Student: Our target is the bacterial large ribosomal subunit protein bL21. The site is mostly strand, with greasy side chains lying beside polar and positively charged ones. How can a helical minibinder cover the first kind while accommodating the rest?

The target sequence is: MYAVIKSGGKQYRVSEGDFLKVEKLVGDKGDTVTFDEILMVSKEGAVKIGTPLVEGAKVIGEIMDQDRGPKVFIFKMKRRKGYRKKTGHRQDLTGLKIKEIVV

The starting binder is: GEEEEEDNEAFMTILFEILRELQSLAEKAKESPKEGIKELKSLKKNVRAKARRGDLSENIARAVIKQANKLIRRLQ

Tutor: We can compare each mutant with the parent sequence, meaning the best binder so far. All structures and effects here come from computational prediction, not measurement. Mutations are always in the binder, and I flag target residues as such.

Student: What does A26Y do? A26, in helix 2, only grazes target P52.

Tutor: It is predicted to strengthen binding. Y26 rests against target T51 and P52, probably because its ring covers loop surface that alanine cannot reach. This becomes the parent sequence.

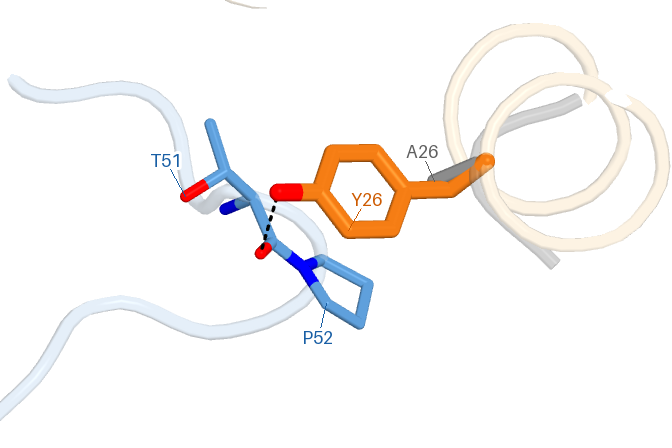
A26Y beside target T51 and P52, with the old side chain gray, the new one orange and target residues blue. The close-ups each come from a single predicted structure, whose polar contacts are dashed; a bond that most other predictions lack is treated as absent in the text.

Student: What about D7R/S24R/I60V/K66R? Of these, only I60 makes steady contact, with target M40 and V47.

Tutor: Predicted binding is stronger, and all four mutations join the parent sequence. R7 lies against target R13 despite their like charges, while R24 finds no partner. V60 only brushes target Y2, M40 and V47, and R66 skims target V47. These contacts don't clearly explain the gain, and no single mutation can take credit.

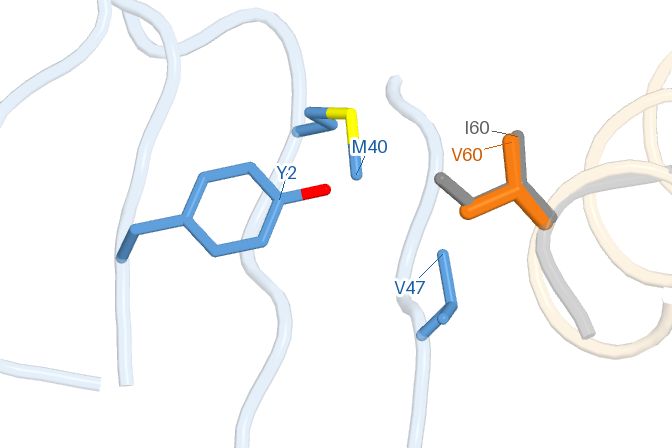
I60V with target Y2, M40 and V47.

Student: And K50Y, in helix 3, where the lysine has no lasting target contact?

Tutor: Predicted binding is essentially unchanged. The tyrosine makes no steady contact either, so the parent sequence stays.

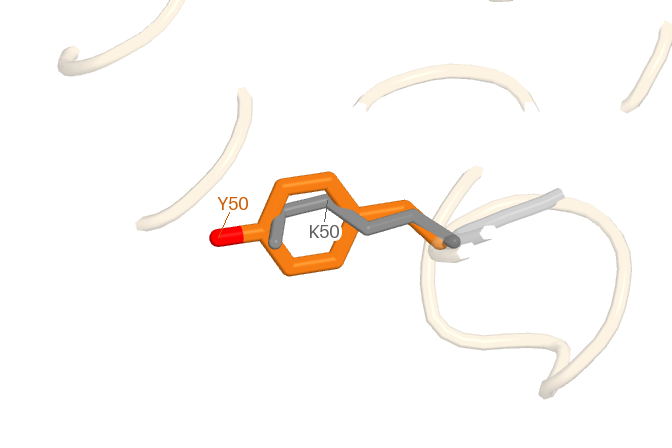
K50Y, with no target residue near enough to show.

Student: L19 in helix 2 nestles among target V4, L39, M40 and I49. What happens with L19I?

Tutor: The mutant is predicted to bind more weakly. I19 keeps three partners but loses target I49. Binder Q23 also trades target L39 for P52, hydrogen bonding to its backbone. Isoleucine is as greasy as leucine but branches nearer the main chain, so this patch seems to care about shape. L19 stays.

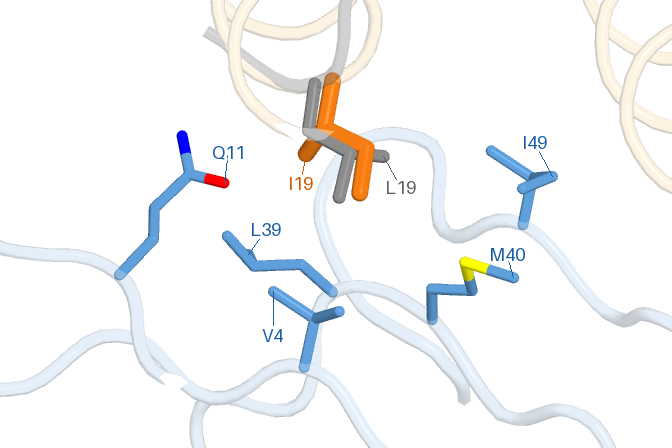
L19I among target V4, Q11, L39, M40 and I49.

Student: Consider E3F/E6S/R20A/L22F. E3 hydrogen bonds to the backbone of target M1, and E6 both bonds to and leans on target Y2. R20 and L22 just graze target Q11 and I49, respectively.

Tutor: This set is predicted to destabilize the complex and is dropped. F22 gains packing with target I49 and T51, and A20 still grazes target Q11, but F3 and S6 have no steady partners. Losing both helix 1 hydrogen bonds may outweigh the added packing.

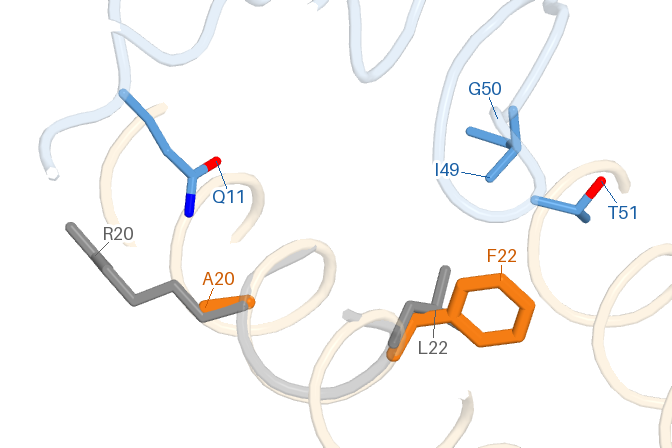
L22F and R20A near target Q11, I49, G50 and T51.

Student: How does M12F/F16L/A63E/Q67Y fare? M12 meets target R13, and F16 covers target V4, Q11 and Y12, with a backbone hydrogen bond to Q11. A63 sits on target V47 and I49, and Q67 on target I49 and T51.

Tutor: Predicted binding is far weaker, and no reliable arrangement of the complex emerges, so new contacts are unknown. Removing the F16 ring or putting a charge against greasy side chains could each be costly. The parent sequence stands.

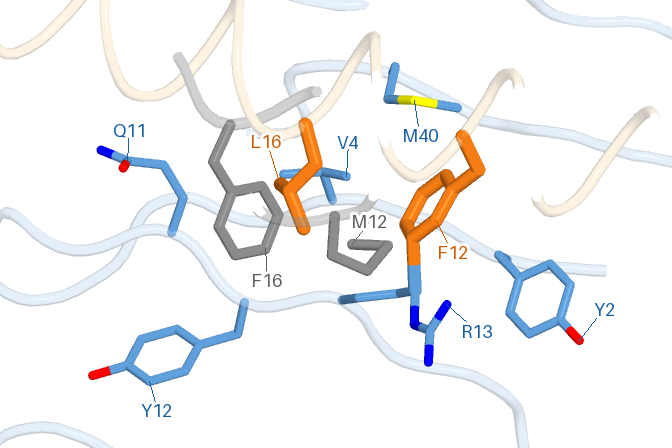
F16L and M12F with target Y2, V4, Q11, Y12, R13 and M40.

Student: N59, in helix 4, hydrogen bonds to the backbone of target G45. What about N59K?

Tutor: It has no clear effect on predicted binding. K59 lies against target G45 without that bond, suggesting that packing can stand in for it. N59 is retained.

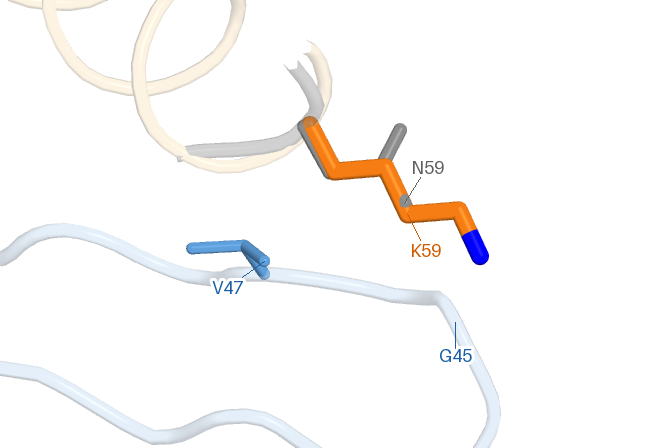
N59K near target G45 and V47.

Student: And I65V? I65 is also in helix 4, but has no steady target partner.

Tutor: The mutant is predicted to bind about as tightly as the parent sequence, which we keep. V65 has no partner either, and binder Q67 loses its packing with target T51 at no evident cost.

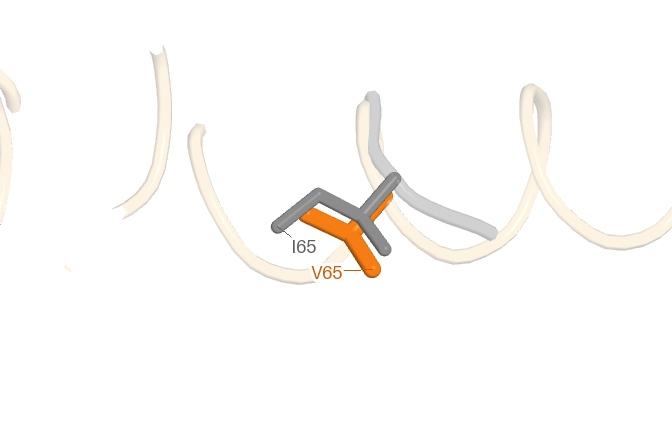
I65V, with no target residue within drawing range.

Student: Take R7L/L15H/F16R/L19F. R7 touches target R13, L15 touches target M40, and F16 and L19 cover the patch around target V4.

Tutor: These mutations are predicted to destabilize the complex severely and are discarded. No dependable binding geometry remains. Plausibly, histidine and arginine are too polar for this patch, and F19 may not fit the space leucine fills.

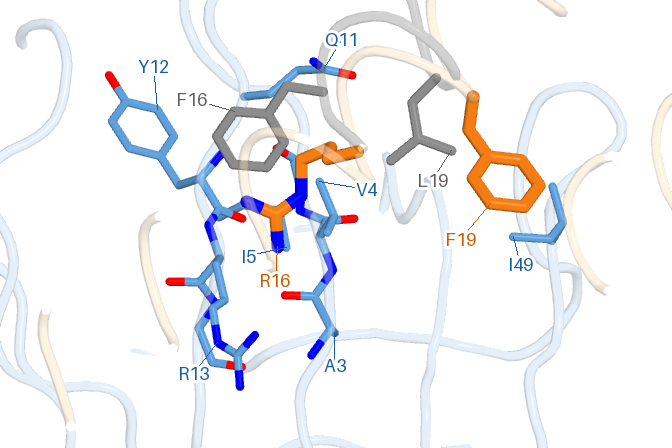
F16R and L19F overlaid on the parent pose, near target V4, Q11, Y12, R13 and I49.

Student: What of R20V/L22F/Q23D/Y26N? R20 and L22 have only their glancing contacts, Q23 rests on target L39, and Y26 on target T51 and P52.

Tutor: The mutant is predicted to bind much more weakly, so we leave it. That is despite D23 forming a salt bridge with target K6 and touching target P52, V20 meeting target Q11, and F22 meeting target I49 and T51. N26 hardly reaches the loop, and binder F16 loses its backbone hydrogen bond. Those losses may matter more, consistent with the earlier benefit of Y26.

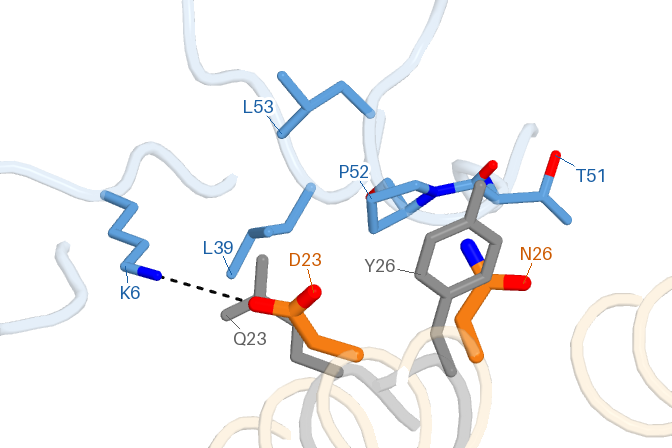
Q23D and Y26N with target K6, L39, T51, P52 and L53.

Student: How about E6R/F11M/L15R/Q67I? E6 bonds to target Y2, which F11 brushes. L15 contacts target M40, and Q67 target I49 and T51.

Tutor: Predicted binding drops sharply, with no trustworthy placement of the binder, and nothing is kept. Reversing the charge at position 6 and bringing a charge up to target M40 are both possible causes.

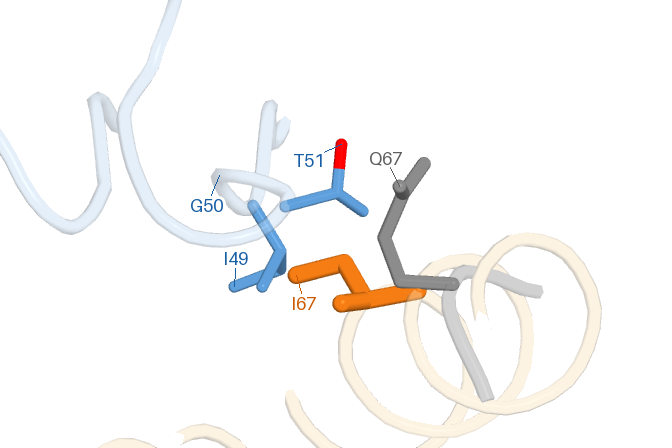
Q67I superimposed on the parent pose, beside target I49, G50 and T51.

Student: And R20L/Y26F/R66L/R74I? Y26 lies on target T51 and P52, while the three arginines skim target Q11, V47 and T51, respectively.

Tutor: The combination is predicted to weaken binding and is not adopted. F26 keeps both loop contacts, L20 meets target Q11, and binder Q23 gains target P52, but L66 and I74 make no steady contact. F16 again loses its backbone hydrogen bond. Both mutants losing it carry a branched greasy residue at position 20, though the link is only suggestive.

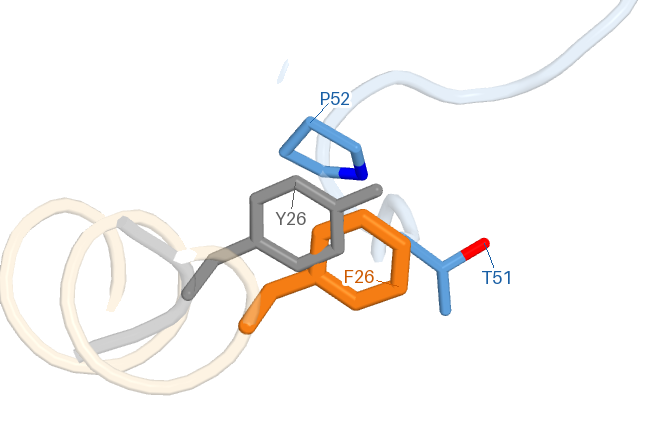
Y26F with target T51 and P52.

Student: What does L15M/L22E/Q23M/L71M do? L15 touches target M40, L22 grazes target I49, Q23 touches target L39, and L71 has no steady partner.

Tutor: It is predicted to weaken binding greatly, leaving no credible bound structure, so the parent sequence remains. A glutamate near the greasy target I49 is one suspect, but the methionines could contribute.

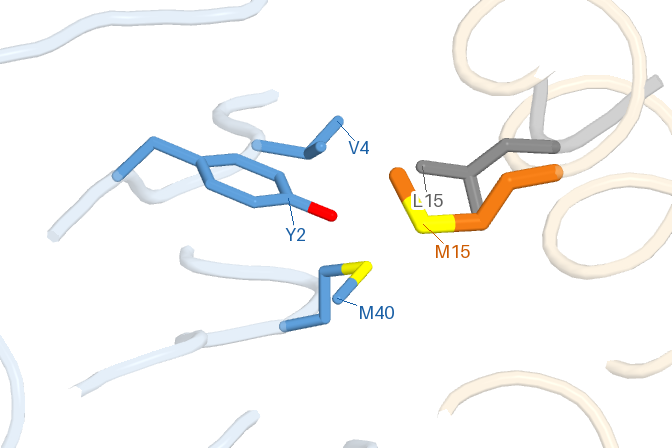
L15M placed on the parent pose, near target Y2, V4 and M40.

Student: Consider E6Y/L22V/Q23Y/N59H. The original residues contact target Y2, I49, L39 and G45, respectively, L22 only lightly.

Tutor: Far weaker binding is predicted, and the mutant is set aside. Its position on the target is too uncertain to read contacts. Losing the E6 hydrogen bond or crowding target L39 with a tyrosine might be responsible.

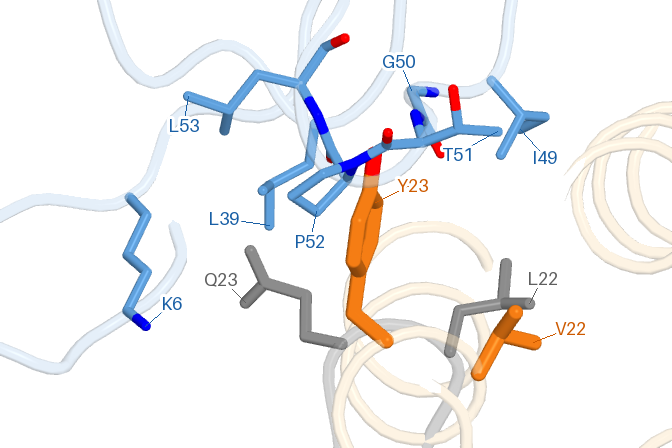
Q23Y and L22V overlaid on the parent pose, near target K6, L39, I49, T51 and P52.

Student: What about F16L/Q23Y/A63Y/Q67N? F16 covers target V4, Q11 and Y12, and Q23 meets target L39. A63 sits on target V47 and I49, and Q67 on target I49 and T51.

Tutor: This is predicted to destabilize the complex heavily, with no convincing docked arrangement, and is also dropped. Tyrosine may be too bulky where alanine fits. Every mutant replacing F16 fares very badly, though always with other mutations present.

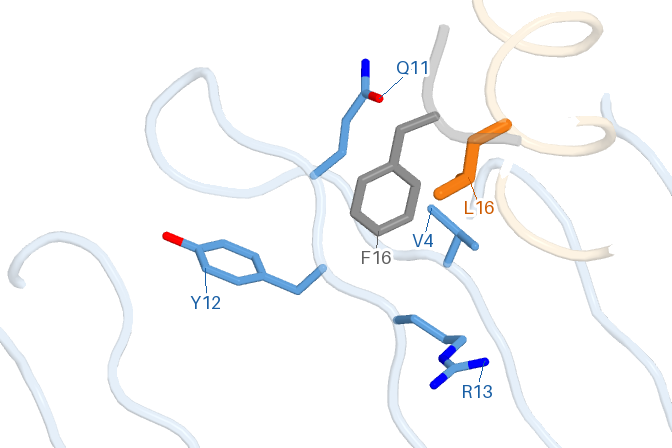
F16L with target V4, Q11, Y12 and R13.

Student: And G36A, in helix 3, where glycine makes no lasting target contact?

Tutor: Predicted binding holds about level. Alanine generally suits helices better than glycine, but A36 makes no steady target contact either, and G36 stays.

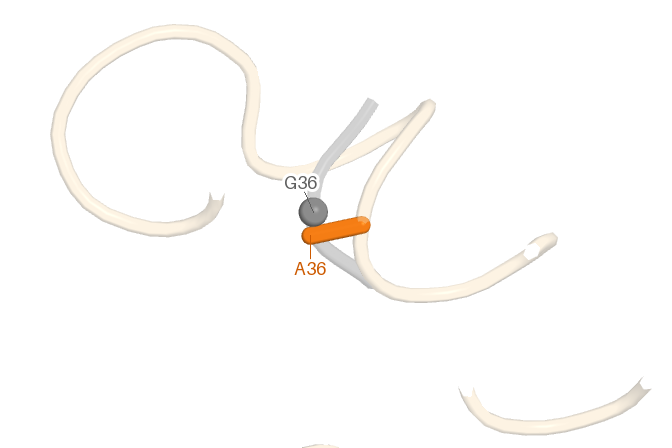
G36A, with no target residue close enough to draw.

Student: Which design is best overall?

Tutor: The one carrying D7R/S24R/A26Y/I60V/K66R, which is predicted to bind far more tightly than the starting binder.

Its sequence is: GEEEEERNEAFMTILFEILRELQRLYEKAKESPKEGIKELKSLKKNVRAKARRGDLSENVARAVIRQANKLIRRLQ

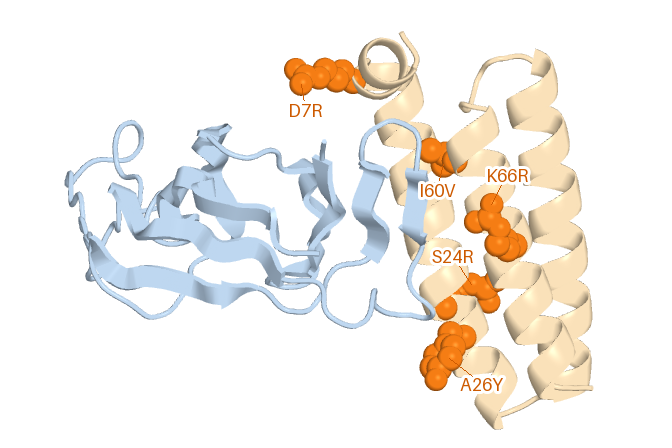
The final complex, with the target pale blue, the binder pale orange and side chains that differ from the start as orange spheres.

Student: So what does this target want from a binder?

Tutor: The predictions favor a greasy center on helix 2, with L15, F16 and L19 covering target V4, L39, M40 and I49, and F16 keeping its backbone bond to target Q11. Helix 4 adds small A63 and V64, with Q67, around target I49. At the edges, E3 and E6 hydrogen bond to target M1 and Y2, R7 and M12 meet target R13, and Q23 meets target L39.

The firmest lessons come from single mutations: tyrosine over alanine at 26, reaching target T51 and P52, and leucine over isoleucine at 19. Positions 36, 50, 59 and 65 tolerate the replacements tried. Combined mutations argue more tentatively against charges on the greasy patch, bulk at 23 or 63, and giving up the F16 ring or the helix 1 hydrogen bonds.